# Fitting a minibinder to a bacterial NUDIX hydrolase

The surface this binder covers on the target, a bacterial NUDIX hydrolase, is a mixed one. Several strands present lysines and glutamine, a short helix exposes phenylalanine and tryptophan, and loops carrying both kinds of charge line the edges. The binder has 66 residues in three helices, with the third making most of the contacts.

Target sequence: MARMSAGILLYRRRGTEVEVLLVHPGGPFWRNKDAGSWQIPKGLIEPGEEPSAAARREVEEELGIRLTGELHRLGQLKQAGGKLVEAFASEQQVDIEAIASNRFDLEWPPRSGKIGSFPEIDEARWFALSSALPSMLASQRPLLDRLADYLRSGDDSRSRLER

Starting binder: DREEFREIFEKYFEYMKEAGLEEEAEILRAAYGSFPDDEKLYRKQADAMLDSIESILAEHGLEPLQ

Computed backbone of the complex, before any changes:
């Protein structure tokens, strides 16, 4: 399927709070857009590539980091243009100050003959899980409930062991 | 894959024009015309443009095309 992407909802625990890592896309189309513009880091799945491998590869490339955590599948999302996104969760600390984004070229302004260079991601930010929803691209918002459900299951198991 | 993206974008540009977003559609169409020849870079930029279109449509209360 030519329109298949994979991405990772990275999260971390801060006391009793959970934070998720979202990225803001770079370039002139996203300039001055904040609400409904933040996304999980993701990228296209290559032919014959497993979704989890693509998610790891693309997120490592996009953020310039090495992922050490396990991936838990959160399921598939449908986005505009018939695009499908395989989403995973992974617990990992990420130093957002150390993120190094790849760049892309685009003629800008339109028909100007000028080629601009823009970062693929212009910001990465930790959001509290409880308040991330309005910042996220609408099609990706279900991932927050899926992450919460996953973490609740893990917390129940951990609590049972501690008894 | 390139031809498939081109067809999708043409449908979205016309949809946006009909919905009153002609300026936005023209800006995106011009940007699309400048996408690189490199297949990997093209696919990345095309994927990103779909996200941009989704955000623009949602901002204006419009449903994505199926």
């Amino acid at each position: 399927m030519a329109r298949m992407s994979a991405g990772i909802l990275l999260y971390r625990r801060r006391g009793t709070e959970v934070e998720v890592l979202l990225v803001h896309p770079g370039g002139p189309f996203w300039r001055n857009k904040d609400a409904g513009s933040w996304q999980i880091p993701k990228g296209l799945i290559e032919p014959g590539e497993e979704p989890s491998a693509a998610a790891r590869r693309e997120v490592e490339e996009e953020l310039g980091i090495r992922l050490t955590g396990e991936l838990h599948r959160l399921g598939q999302l449908k986005q505009a243009g018939g695009k499908l996104v395989e989403a995973f969760a992974s617990e990992q600390q990420v130093d957002i100050e150390a993120i190094a984004s790849n760049r892309f070229d685009l003629e800008w302004p339109p028909r100007s003959g000028k080629i601009g260079s823009f970062p693929e991601i212009d910001e990465a930010r930790w959001f509290a899980l409880s308040s991330a929803l309005p910042s996220m691209l609408a099609s990706q918002r279900p991932l927050l409930d899926r992450l919460a459900d996953y973490l609740r299951s893990g917390d129940d198991s951990r609590s049972r062991l501690e008894r | 894959d390139r031809e498939e993206f081109r067809e999708i974008f043409e449908k979205y540009f016309e949809y946006m024009k009909e919905a009153g977003l002609e300026e936005e559609a023209e800006i995106l169409r011009a940007a699309y015309g400048s996408f690189p020849d490199d297949e990997k870079l093209y696919r990345k930029q095309a994927d990103a443009m779909l996200d941009s279109i989704e955000s623009i449509l949602a901002e204006h209360g419009l449903e994505p095309l199926q």

All structures and outcomes here are computed predictions, not measurements. Each variant makes one swap in the parent sequence, meaning the best design so far, and is compared with it.

## 1. E to D at position 4

In the binder's first helix, E4 forms a salt bridge with the target's R3. With D in its place, predicted binding is unaffected. The shorter acid only grazes R3, which suggests that this bridge contributes little. The parent keeps E4.

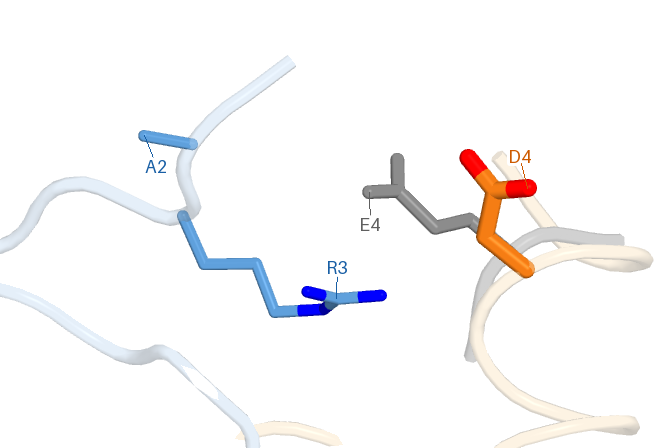
E to D at binder position 4 beside target A2 and R3, with the old side chain gray, the new one orange and target residues blue. These views use one predicted model apiece and draw its polar contacts as dashes; the description keeps to bonds found in a majority of the models.

## 2. G to E at position 33

G33, in the binder's second helix, has no consistent contact with the target. Carrying E here, the binder is predicted to bind better than the parent. The glutamate forms a salt bridge with R111 on a target loop, although binder A30 loses contact with target P110. The added charge pair probably explains the gain, and replacing glycine may also steady the helix. This variant becomes the parent sequence.

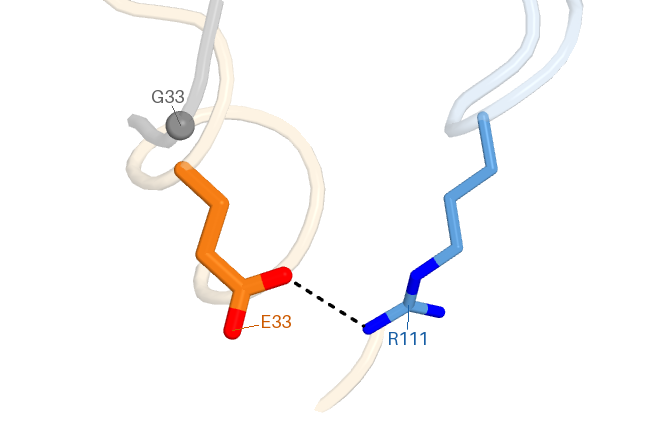
G to E at binder position 33, with target R111.

## 3. I to Y at position 56

I56, in the binder's third helix, just brushes the target's K33. Should it become Y, modelled recognition of the target continues unaltered. The tyrosine lies against K33 and hydrogen-bonds to the backbone of target F29, but binder R43 loses a salt bridge to target E46. These changes may offset each other, and I56 stays.

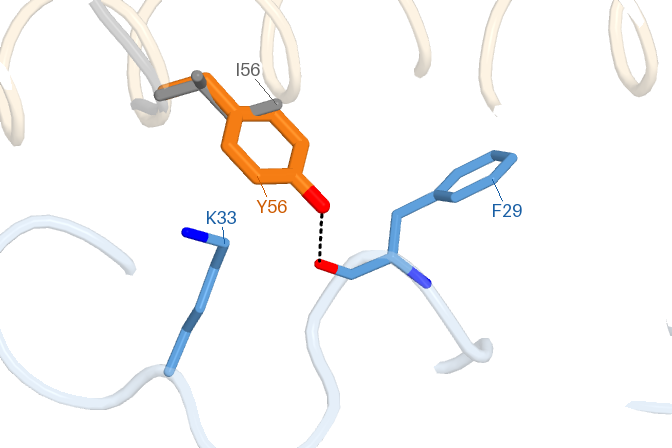
I to Y at binder position 56, with target F29 and K33.

## 4. E to Q at position 59

Farther along the third helix, binder E59 makes a salt bridge with the target's K33. Putting Q here brings computed binding down relative to the parent. Glutamine is about the same size but neutral, and it scarcely reaches the lysine. The charge seems to be what matters, and small contacts gained elsewhere do not make up for it. E59 is retained.

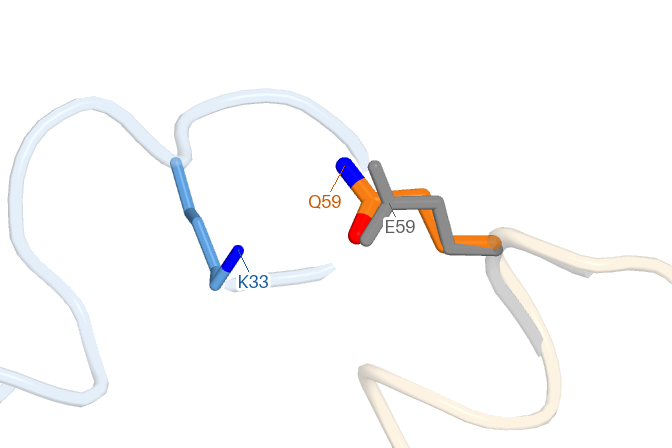
E to Q at binder position 59, with target K33.

## 5. D to L at position 51

D51, midway along the binder's third helix, bridges to target K42 and K83, hydrogen-bonds to Q79 and rests against W30 and Q39. The binder bearing L is predicted to stick far worse than the parent. Leucine touches W30 and Q79 but makes none of the polar bonds, and binder Y12, R43 and Q45 lose theirs too. A hydrocarbon probably leaves the lysines partly buried without a countercharge. The swap is dropped.

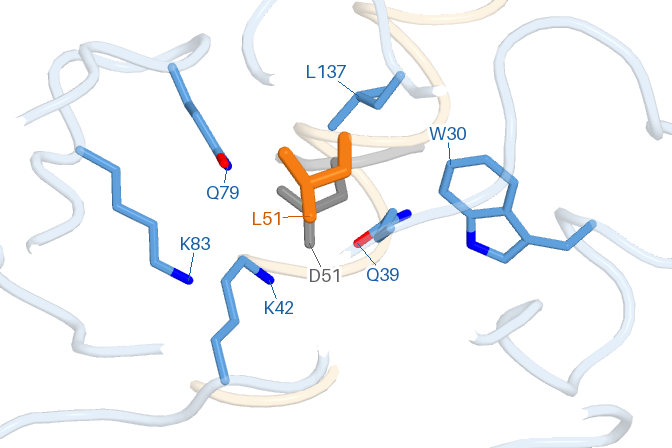
D to L at binder position 51, with target W30, Q39, K42, Q79, K83 and L137.

## 6. E to D at position 26

E26, in the binder's second helix, has no steady partner on the target. With D there, predicted binding is unchanged. The aspartate makes only glancing contact with target R111, so there seems to be little to gain or lose by shortening this acid. E26 remains.

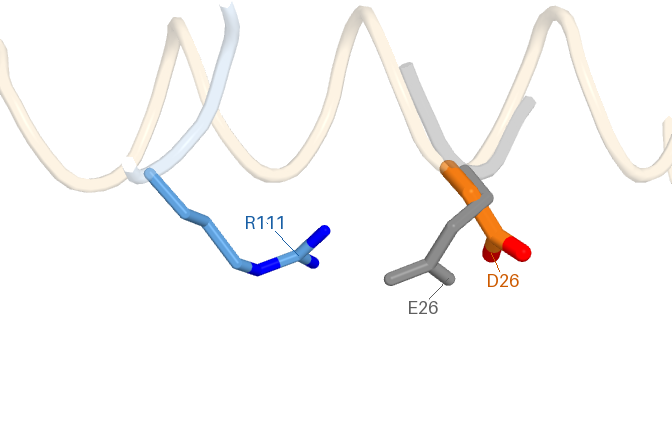
E to D at binder position 26, with target R111.

## 7. F to Y at position 5

The ring of F5, in the binder's first helix, lies against the target's R3. Carrying Y, the binder is expected to bind like the parent. Tyrosine makes the same contact, and its hydroxyl finds no partner on the target, so either ring appears to serve. The parent keeps F5.

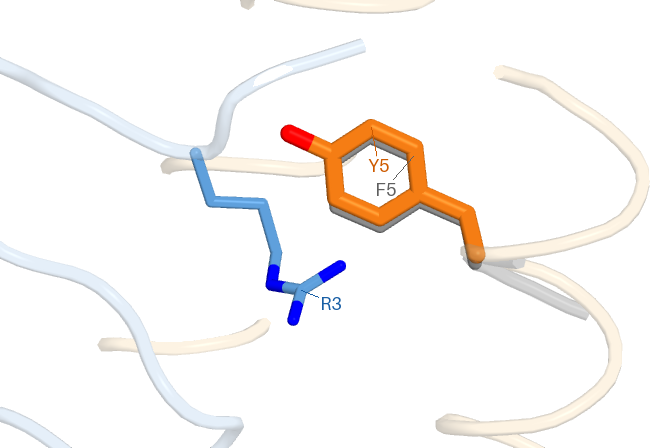
F to Y at binder position 5, with target R3.

## 8. Q to K at position 45

From the binder's third helix, Q45 hydrogen-bonds to the backbone of D105 on a target strand. Should it become K, predicted recognition deteriorates sharply. The lysine only skims target F104 and D105, and the hydrogen bond is gone. Binder A31 and D51 also lose contact with target F29 and W30 respectively, although new polar contacts form elsewhere.

Glutamine's amide can both donate and accept hydrogen bonds, whereas lysine's longer side chain only donates. The amide may therefore help seat the helix in a way lysine cannot. Q45 stays.

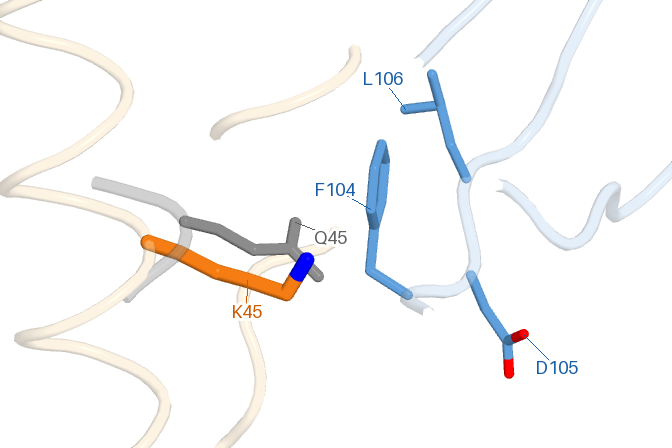
Q to K at binder position 45, with target F104, D105 and L106.

## 9. E to L at position 54

E54, in the binder's third helix, hydrogen-bonds to target Q79 and S139 and to the backbones of A80 and S139, while leaning on A80 and L137. With L here, computed binding falls far below the parent's. The variant cannot be placed reliably on the target, so there are no new contacts to read. Presumably a nonpolar side chain cannot replace the carboxylate's hydrogen-bond network. E54 is kept.

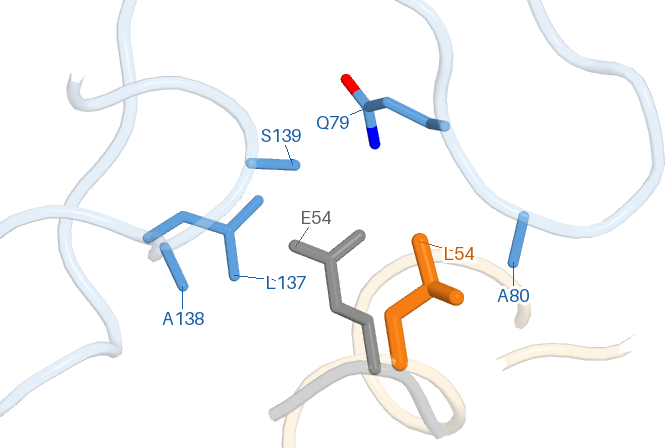
E to L at binder position 54, with target Q79, A80, L137, A138 and S139.

## 10. A to Y at position 58

One helical turn on, binder A58 makes no lasting contact with the target. The binder bearing Y is predicted to stick about as well as the parent. The tyrosine reaches target A138 and R141 and hydrogen-bonds to the arginine. There is room for a ring, but the contacts do not explain why it brings no benefit. The parent is unchanged.

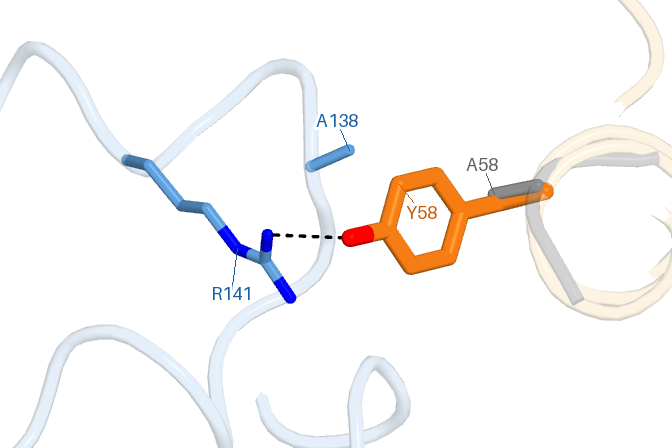
A to Y at binder position 58, with target A138 and R141.

## 11. D to H at position 51

This variant returns to binder D51, the partner of target K42, K83 and Q79. With H there, predicted binding is far worse. No trustworthy arrangement of the complex emerges. Histidine is polar, but it is bulkier than aspartate and offers no negative charge, so it probably suits the lysines poorly. D51 stays.

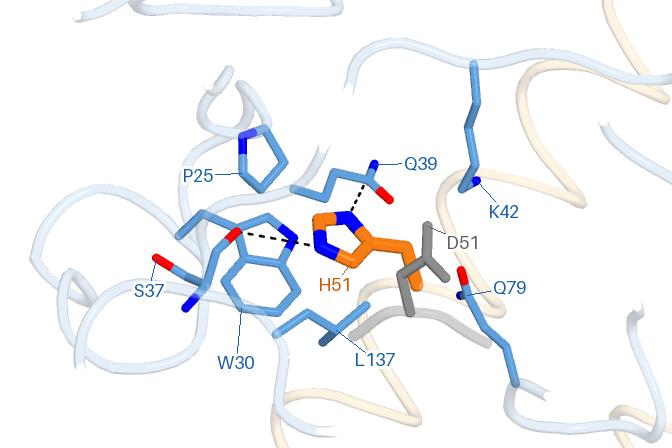
D to H at binder position 51, with target P25, W30, S37, Q39, K42, Q79 and L137.

## 12. S to F at position 55

S55, in the binder's third helix, sits against the target's W30. Carrying F, the binder is predicted to bind better than the parent. The ring settles against target F29 and W30 and extends to K33, G36 and S37 in the following loop. It likely fills a recess that serine left largely empty, burying aromatic surface.

Other contacts shift as well: binder D47 trades its salt bridge with target K42 for a hydrogen bond to target S5, and binder S52 meets target F29. This variant, with both E33 and F55, becomes the parent sequence.

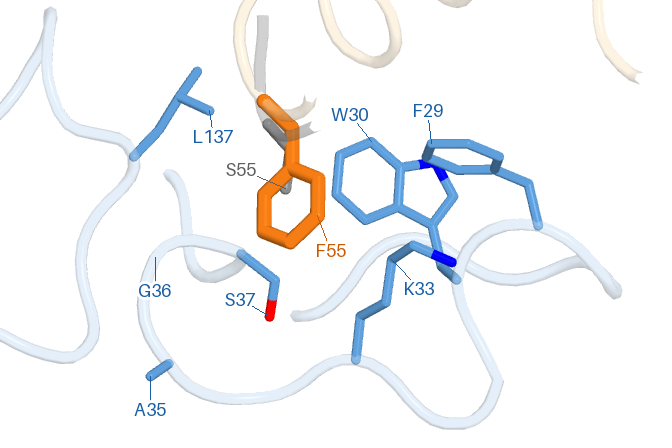
S to F at binder position 55, with target F29, W30, K33, A35, G36, S37 and L137.

## 13. I to T at position 8

I8, in the binder's first helix, rests on the target's R3. Should it become T, modelled recognition carries on much as before. Threonine hydrogen-bonds to R3, while binder E4 exchanges its salt bridge with that arginine for a backbone hydrogen bond. The flexible arginine seems to accept either arrangement. I8 remains.

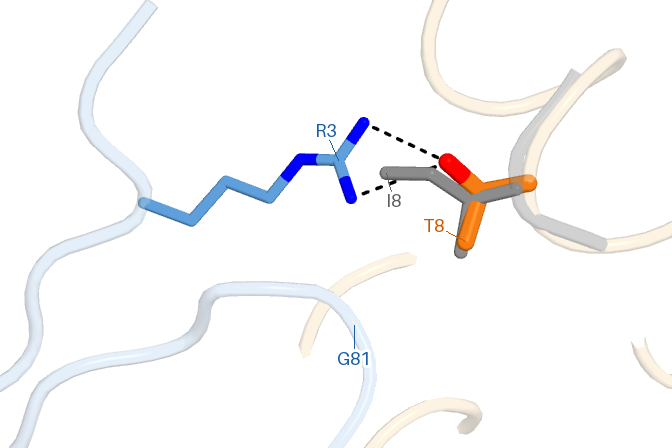
I to T at binder position 8, with target R3 and G81.

## 14. F to Y at position 55

Binder F55 nestles among target F29, W30, K33, G36 and S37. With Y there, computed binding is level with the parent's. Tyrosine touches the same residues, which suggests that the ring does the work and the hydroxyl is simply tolerated. The parent keeps F55.

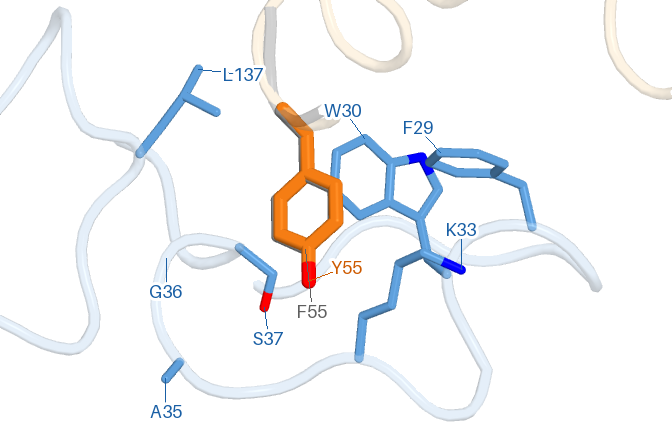
F to Y at binder position 55, with target F29, W30, K33, A35, G36, S37 and L137.

## 15. L to M at position 28

L28, in the binder's second helix, leans against the target's F29. The binder bearing M is expected to stick as well as the parent. Methionine keeps that contact, and binder A31 and M49 now touch F29 while binder S52 lets go. The ring appears equally well covered by either hydrophobic side chain, and L28 stays.

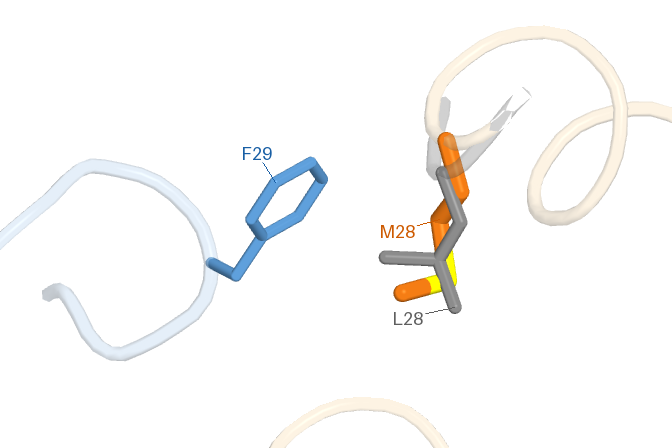
L to M at binder position 28, with target F29.

## 16. E to D at position 33

Binder E33 forms a salt bridge with the target's R111. With D in its place, predicted binding is unaffected. The bridge survives, although binder I27 loses contact with target W108. Charge seems to count for more than length here. E33 is retained.

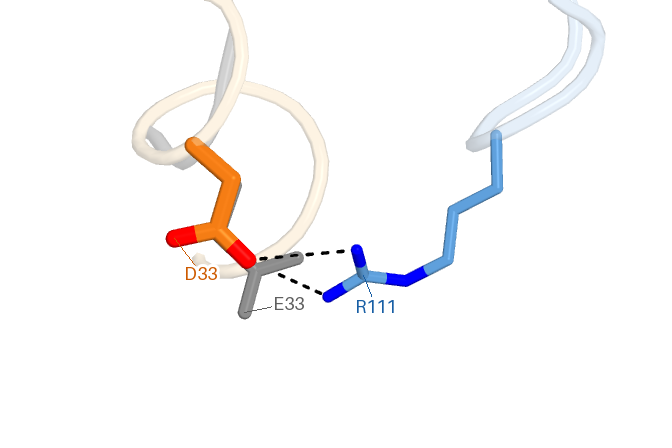
E to D at binder position 33, with target R111.

## 17. D to N at position 51

In the current parent, binder D51 bridges to target K42 and K83, hydrogen-bonds to Q79 and touches Q39. Carrying N, the binder is predicted to bind far worse. Asparagine hydrogen-bonds to Q39, Q79 and K83, and binder D47 regains its bridge to K42, but position 51's own salt bridges are lost.

Because asparagine nearly matches aspartate in shape, this is the clearest sign that the negative charge is needed, a reading that also fits leucine and histidine. The swap is dropped.

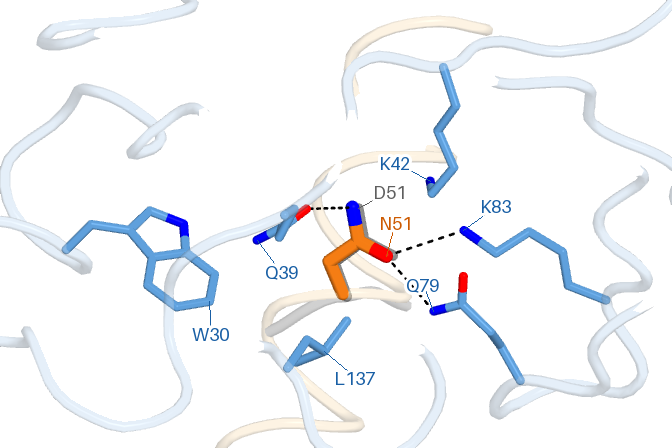
D to N at binder position 51, with target W30, Q39, K42, Q79, K83 and L137.

## The resulting design

The best design is variant 12, which carries G to E at position 33 and S to F at position 55. It is predicted to bind far better than the starting binder, and its interface is modelled with confidence.

Final binder: DREEFREIFEKYFEYMKEAGLEEEAEILRAAYESFPDDEKLYRKQADAMLDSIEFILAEHGLEPLQ

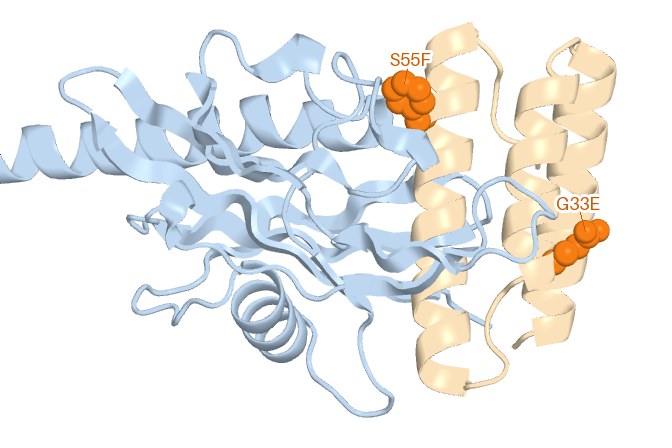
The whole final complex, with the target pale blue, the binder pale orange and the side chains that differ from the start as orange spheres.

## What this target wants from a binder

The predictions favor a polar core on the binder's third helix: aspartate at 51 for target K42 and K83, glutamate at 54 for Q79, S139 and the nearby backbone, and glutamine at 45 for the backbone of D105. Beside that core, they favor an aromatic ring, F or Y, at binder position 55 against target F29 and W30. At the edges they favor acids, with E or D at binder position 33 facing target R111 and E at 59 facing target K33.

Binder positions 4, 5, 8, 26 and 28 tolerate the modest swaps tried, and tyrosine at 56 or 58 adds contacts without improving predicted binding. The changes to avoid, by these predictions, are removing the charge at 51 or 59, even with an amide of similar shape, and putting leucine at 54 or lysine at 45.